Q: The target is an AbrB/MazE/SpoVT family DNA-binding domain-containing protein from Methanosarcinales.

Target sequence: MVDNEVKDFINREDRDFRVCTSCSGPVLVPLDMARAKPSDIEIKVGDNTLFVSIVMARYTRRIHKSMLDQYMWLLENGQGCELD

Starting minibinder: SEIRDLLFKLNIIAILIREVDPGAARMFNKALSRAARMEREARSERDRRRVLRELLRIAREMLRFVRRNRSKDDFSQNERMLREIMRSIRRLLS

The predicted pose of the binder on its target:
């Protein structure tokens, strides 16, 4: 239930991630920046773990590439939402 | 750039604040969006220092927020990040 591009990214980074909800929607965040919560769902990806907030888990069964794209946008631009 | 790295980190913290207080997160998102615009429009060292001072103000307010809200979530990681961010900004301004 995790897109192959997301699996490949996590394996290349060799890091754990958490799916969070930003003002622009779901986004992957490295675990060293976003501590996992006891209520999170854990998904194994190779030797790493992807944590999903219980709120997000209720609304989606797939971890889409778009969540990775949001992380990359934030990293590249330093802004998660366009607010005027 | 160093300013964009700081903006990235602060936006991550705003995402995490959203999980306990969406109103506070909107306030921080608005301030960060303004700071991002200031960075895009910066043309001089004076402009970049003005952006850095604004980011320092935002970081200080976020640190105050997470300290006041320790009972709602474990923000210890974010407090460490905020202290590191503030140290970096102070170095860049010195």
């Amino acid at each position: 239930m995790v897109d192959n591009e997301v699996k490949d990214f996590i394996n290349r980074e060799d890091r754990d991630f958490r799916v969070c909800t930003s003002c622009s929607g779901p986004v992957l965040v490295p675990l060293d920046m976003a501590r996992a919560k006891p209520s999170d769902i854990e998904i194994k990806v190779g030797d790493n773990t992807l944590f999903v907030s219980i709120v997000m888990a209720r609304y989606t069964r797939r971890i889409h590439k778009s969540m990775l794209d949001q992380y990359m946008w934030l990293l590249e631009n330093g802004q998660g939402c366009e607010l005027d | 750039s160093e300013i964009r790295d700081l903006l990235f980190k602060l936006n991550i913290i705003a995402i995490l604040i959203r999980e306990v207080d969406p109103g506070a997160a909107r306030m921080f998102n608005k301030a960060l969006s303004r700071a991002a615009r200031m960075e895009r429009e910066a043309r001089s060292e004076r402009d970049r220092r003005r952006v850095l001072r604004e980011l320092l103000r935002i970081a200080r307010e976020m640190l105050r927020f997470v300290r006041r809200n320790r009972s709602k979530d474990d923000f210890s990681q974010n407090e460490r990040m905020l202290r590191e961010i503030m140290r970096s900004i102070r170095r860049l301004l010195s």

A: All structures and binding changes here are computed by a model, not measured.

Q: Categorise the binder mutation S88E: affinity-enhancing, affinity-reducing, or affinity-neutral.

A: Predicted to be affinity-neutral. Neither side chain at this helix 4 position keeps contact with the target. Binder Gln77 loses a hydrogen bond to the target's Ala34 backbone, at no evident cost. The starting design remains the running best.

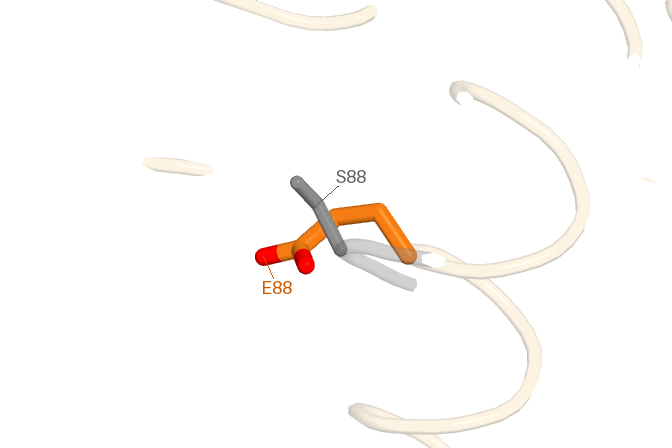
S88E, with the old side chain gray and the new one orange; target residues, blue in these close-ups, are too distant to appear. In every panel, a dashed line is a polar contact in that particular model; the discussion ignores those that don't recur across predictions.

Q: Might you tell me whether I15F+R40T makes this a weaker binder?

A: Yes, weaker in the prediction. In helix 1, Ile15 rests against target Ser22, and the larger Phe also reaches Val27 and Leu74. In helix 2, however, Thr40 loses the hydrogen bond that Arg makes to target Gln79, and binder Met81 leaves target Met33. Those losses may outweigh the added packing.

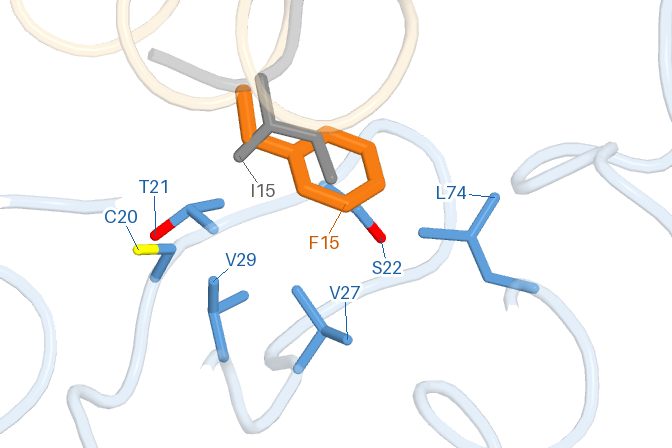
I15F beside target Cys20, Thr21, Ser22, Val27, Val29 and Leu74.

Q: Does R4Q+I12V favour binding or disfavour it?

A: The model disfavours it. Position 4 only grazes target Glu76 and Gly78 either way. Ile12, in helix 1, touches the target's hydrophobic Val29, Met33 and Leu74, whereas the shorter Val keeps only Met33. An underfilled patch is the likelier cause.

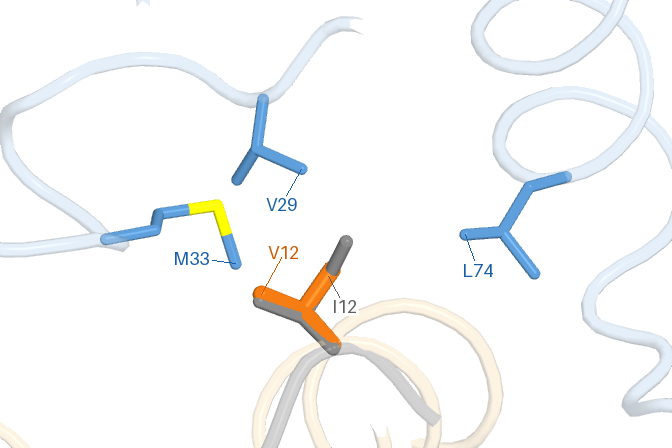
I12V with target Val29, Met33 and Leu74.

Q: How would you categorise R18D+S33A?

A: Affinity-reducing, as computed. Binder Arg18 lies against target Ser22, while the short, acidic Asp merely brushes Thr21. Position 33, in helix 2, trades a faint contact with target Leu83 for one with Cys81. Losing Ser22 may matter more, though the mutations are not separated.

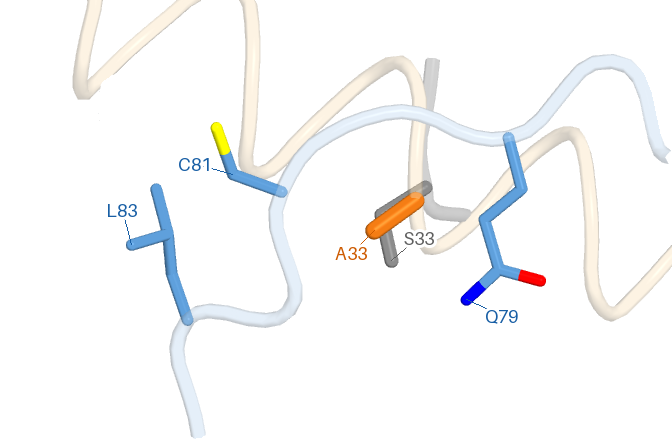
S33A near target Gln79, Cys81 and Leu83.

Q: Is the binder weaker with E19F+R40Y?

A: Yes, it is predicted to be far weaker, and the model cannot place it reliably. Binder Glu19 forms salt bridges with target Arg18 and Lys37, and binder Arg40 hydrogen-bonds to target Gln79. Uncharged aromatic rings presumably replace these polar links poorly.

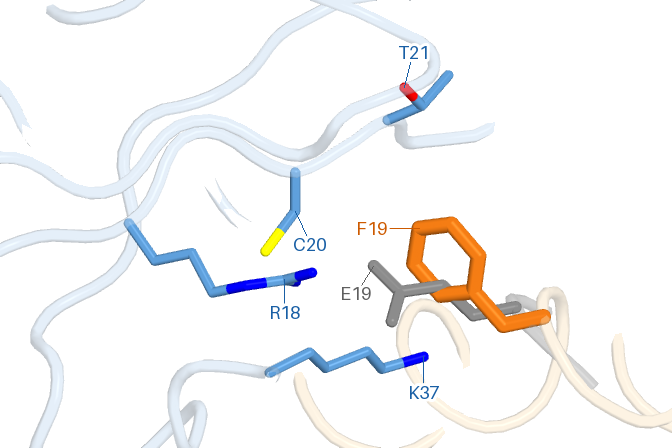
E19F, laid onto the earlier design's pose, with target Arg18, Cys20, Thr21 and Lys37.

Q: Does I15Q help or hinder binding?

A: It greatly hinders predicted binding, leaving no trustworthy arrangement of the complex. Ile15 sits against target Ser22, near Val27, Val29 and Leu74. A polar amide probably suits these largely hydrophobic surroundings badly.

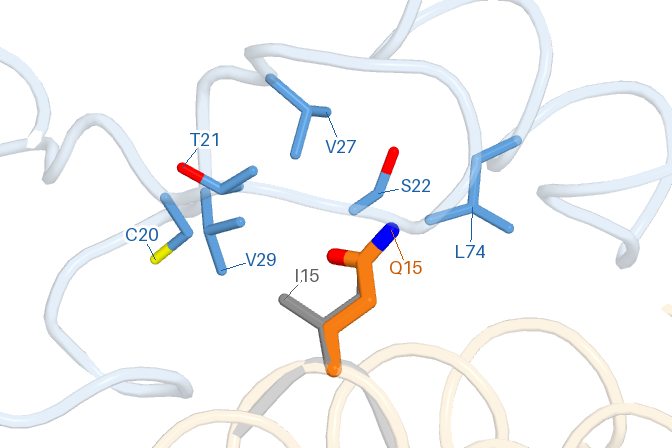
I15Q, laid onto the earlier design's pose, among target Cys20, Thr21, Ser22, Val27, Val29 and Leu74.

Q: Which category fits F8V+N78Q?

A: Affinity-enhancing in the model, so this becomes the running best. In helix 1, Val8 keeps target Leu74 and Leu75 but gives up Phe's contacts with Met33 and Tyr71. In helix 4, Asn78 hardly reaches target Met33, while the longer Gln hydrogen-bonds to its backbone. Binder Arg4 also gains a hydrogen bond to the target's Glu76 backbone, though binder Lys9 slips off Met33. The helices may seat better, but neither mutation can be credited alone.

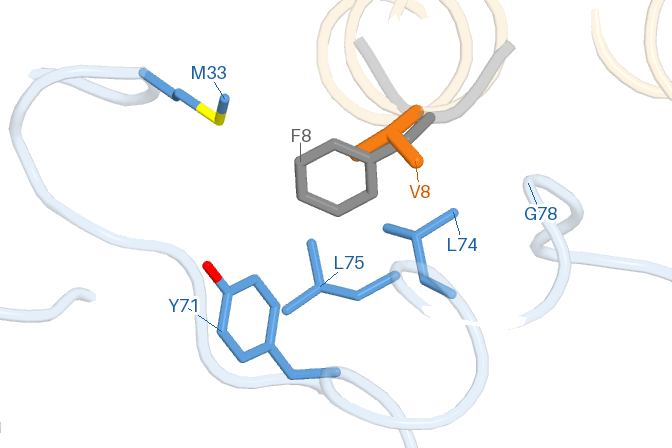
F8V with target Met33, Tyr71, Leu74, Leu75 and Gly78.

Q: I was wondering whether N29F+S76I weakens binding.

A: Yes, greatly, according to the prediction. In helix 2, Asn29 touches target Cys81 and Leu83, and Phe exchanges Leu83 for Cys23. In helix 4, Ser76 hydrogen-bonds to target Arg35, which Ile has no hydroxyl to do. Either the added bulk or the lost bond could be responsible.

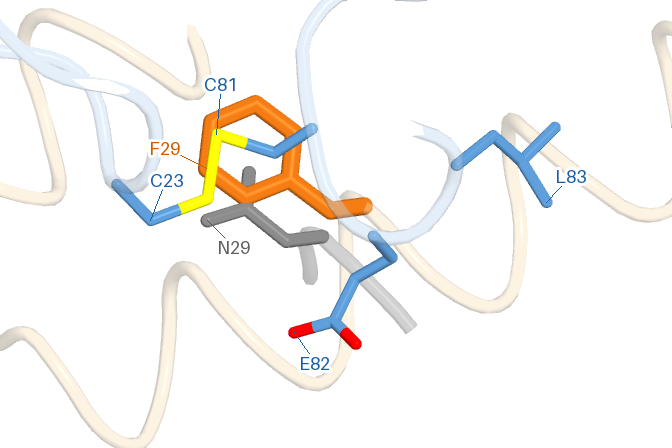
N29F near target Cys23, Cys81, Glu82 and Leu83.

Q: Is E39Y favourable or unfavourable?

A: Favourable for predicted binding, and it joins the running best. Neither Glu nor Tyr at this helix 2 position holds on to the target, so the contacts do not explain the gain.

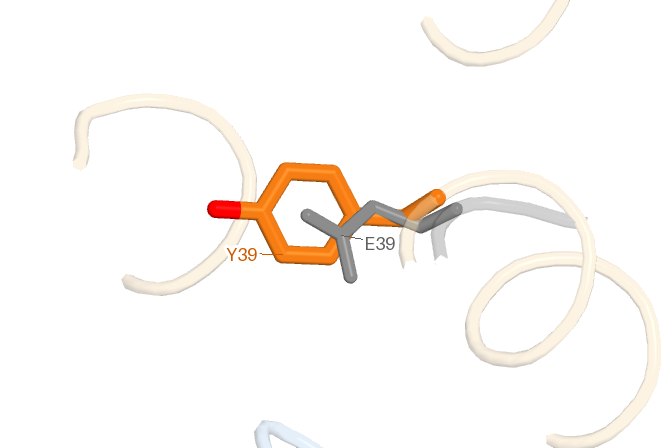
E39Y, with no target residue close enough to draw.

Q: Categorise I12Q+S76D.

A: Strongly affinity-reducing in the prediction, with no dependable placement of the binder. Ser76 only skims target Arg35 in the current running best, but Ile12 covers target Val29, Met33 and Leu74. Putting polar Gln on that greasy patch is the likelier problem, though Asp76 may contribute.

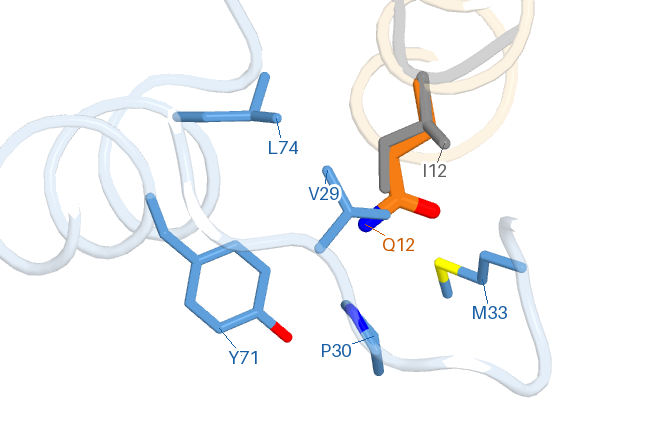
I12Q, laid onto the earlier design's pose, with target Val29, Pro30, Met33, Tyr71 and Leu74.

Q: Would R18K+E19L make a weaker binder?

A: Yes, far weaker as modelled, and its position on the target becomes uncertain. Binder Arg18 lies along target Ser22 and Cys23, and Lys at least preserves its charge. Leu19 cannot reproduce Glu's salt bridges to target Arg18 and Lys37, which seems the more serious change.

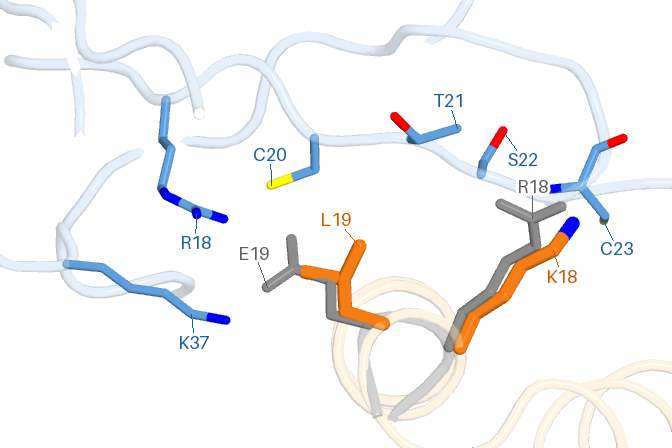
R18K+E19L, laid onto the earlier design's pose, with target Arg18, Cys20, Thr21, Ser22, Cys23 and Lys37.

Q: Does S94N favour binding or disfavour it?

A: Neither, the prediction suggests. This is the binder's last residue, and it makes no lasting target contact as Ser or Asn. The running best is unchanged.

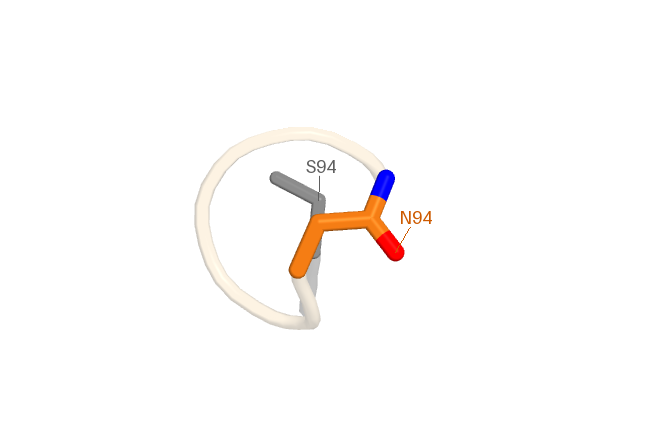
S94N, with no target residue near enough to show.

Q: What is the category for L16V+D47E?

A: Predicted affinity-enhancing, and both are carried into the running best. In helix 1, the smaller Val16 touches target Ala34 just as Leu does. Position 47, in helix 3, stays acidic and off the interface. These contacts offer no clear reason for the improvement.

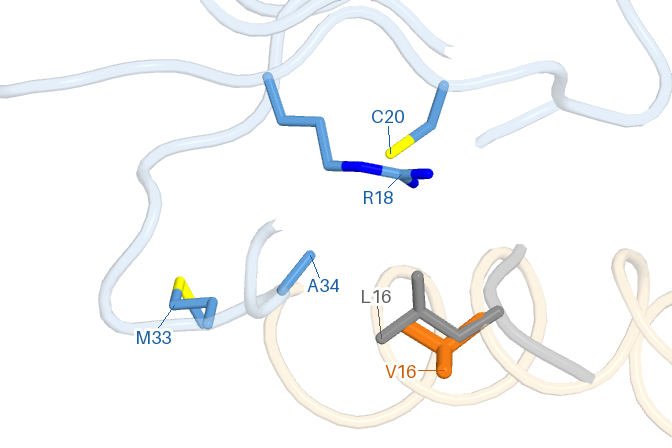
L16V with target Arg18, Cys20, Met33 and Ala34.

Q: Could you tell me if R26Q weakens the binder?

A: Not weaker, just about equivalent in the model, so the running best stands. Both side chains at this helix 2 position scarcely reach target Leu83, and the positive charge appears dispensable.

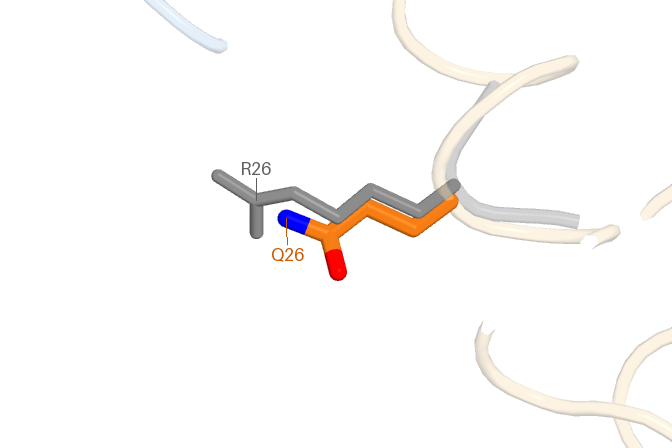
R26Q, with no target residue within drawing range.

Q: Does K9N+R40Q work for binding or against it?

A: Against it, by prediction. In the current running best, binder Lys9 again lies against target Met33, and Arg40 hydrogen-bonds to target Gln79. Asn9 only grazes Met33, and Gln40 only grazes Asn77 and Gln79. Both replacements are shorter and uncharged, so lost reach is a plausible explanation.

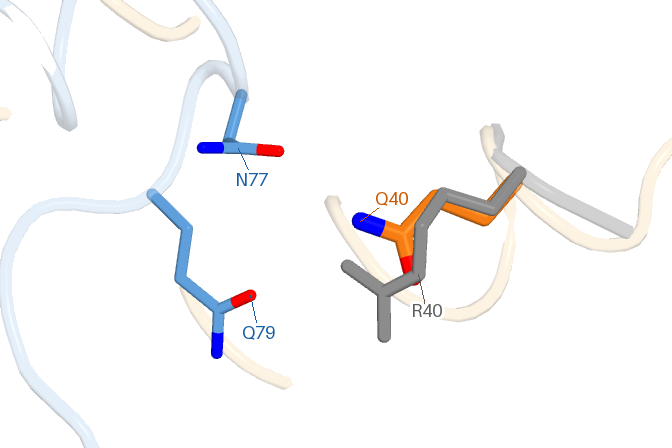
R40Q near target Asn77 and Gln79.

Q: Categorise R4Y+I12A.

A: Strongly affinity-reducing, as computed. Where Arg4 makes only glancing contact, Tyr settles against the target from Leu75 to Gly78 and hydrogen-bonds to the backbone there. But binder Ala12 keeps only target Met33, losing Val29 and Leu74 as Val12 does. New contacts at the edge apparently cannot make up for a gap in the hydrophobic patch.

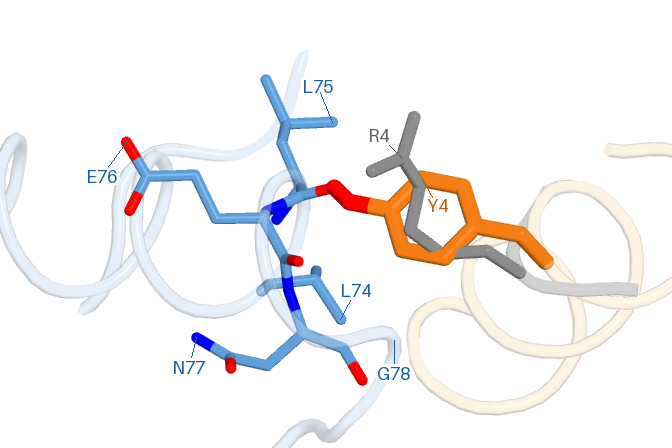
R4Y alongside target Leu74, Leu75, Glu76, Asn77 and Gly78.

Q: Does V8M+E19Y leave the binder weaker?

A: Yes, far weaker in the prediction. Binder Met8 keeps target Leu74 and Leu75 and adds Met33. Tyr19 touches target Cys20 and hydrogen-bonds to the Thr21 backbone, but the salt bridges to target Arg18 and Lys37 are gone. Their loss is the probable cause, although Met8 is not tested alone.

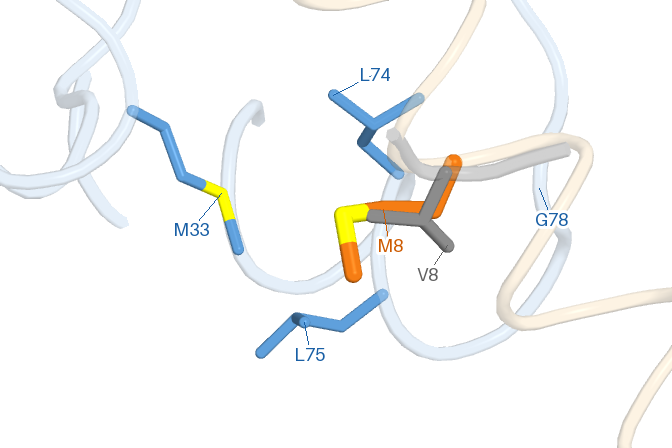
V8M with target Met33, Leu74, Leu75 and Gly78.

Q: Does E19K favour binding or disfavour it?

A: It heavily disfavours predicted binding, and the model finds no convincing complex. Lys puts a positive charge where Glu pairs with the target's positive Arg18 and Lys37. This single mutation supports the inference that position 19 needs an acid, as do the trials containing Phe, Leu or Tyr there.

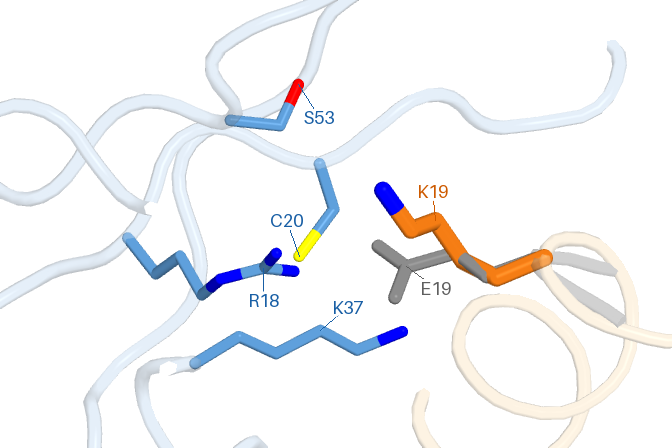
E19K, laid onto the earlier design's pose, with target Arg18, Cys20, Lys37 and Ser53.

Q: Which design is best overall?

A: The one carrying F8V+L16V+E39Y+D47E+N78Q. Its predicted binding is far better than the starting design's, and its interface is modelled with confidence.

Final sequence: SEIRDLLVKLNIIAIVIREVDPGAARMFNKALSRAARMYREARSERERRRVLRELLRIAREMLRFVRRNRSKDDFSQQERMLREIMRSIRRLLS

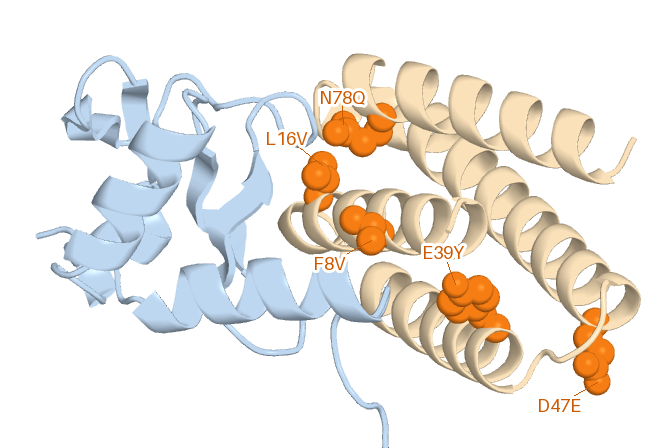
The final complex, with the target pale blue, the binder pale orange and side chains that differ from the start as orange spheres.

Q: What does this target want from a binder?

A: The predictions favour a first helix that combines hydrophobic packing with a well-placed acid. Binder Ile12 covers target Val29, Met33 and Leu74, Ile15 meets Cys20 and Ser22, and Glu19 pairs with target Arg18 and Lys37. Val is large enough at binder position 8, against target Leu74 and Leu75, and at 16, against Ala34.

Around this core, they favour keeping long polar side chains: binder Lys9 at target Met33, Arg18 at Ser22 and Arg40 at Gln79, with binder Gln77 and Gln78 hydrogen-bonding to the backbone of the target's Leu31 to Arg35 loop. Tyr is preferred over Glu at binder position 39, for reasons the contacts leave open.

The predictions argue most clearly against a positive charge at binder position 19 and a polar side chain at 15. On the evidence of paired mutations, they also discourage uncharged residues at 19, smaller or polar ones at 12, and replacing Arg40. Extra contacts elsewhere do not appear to repay those losses.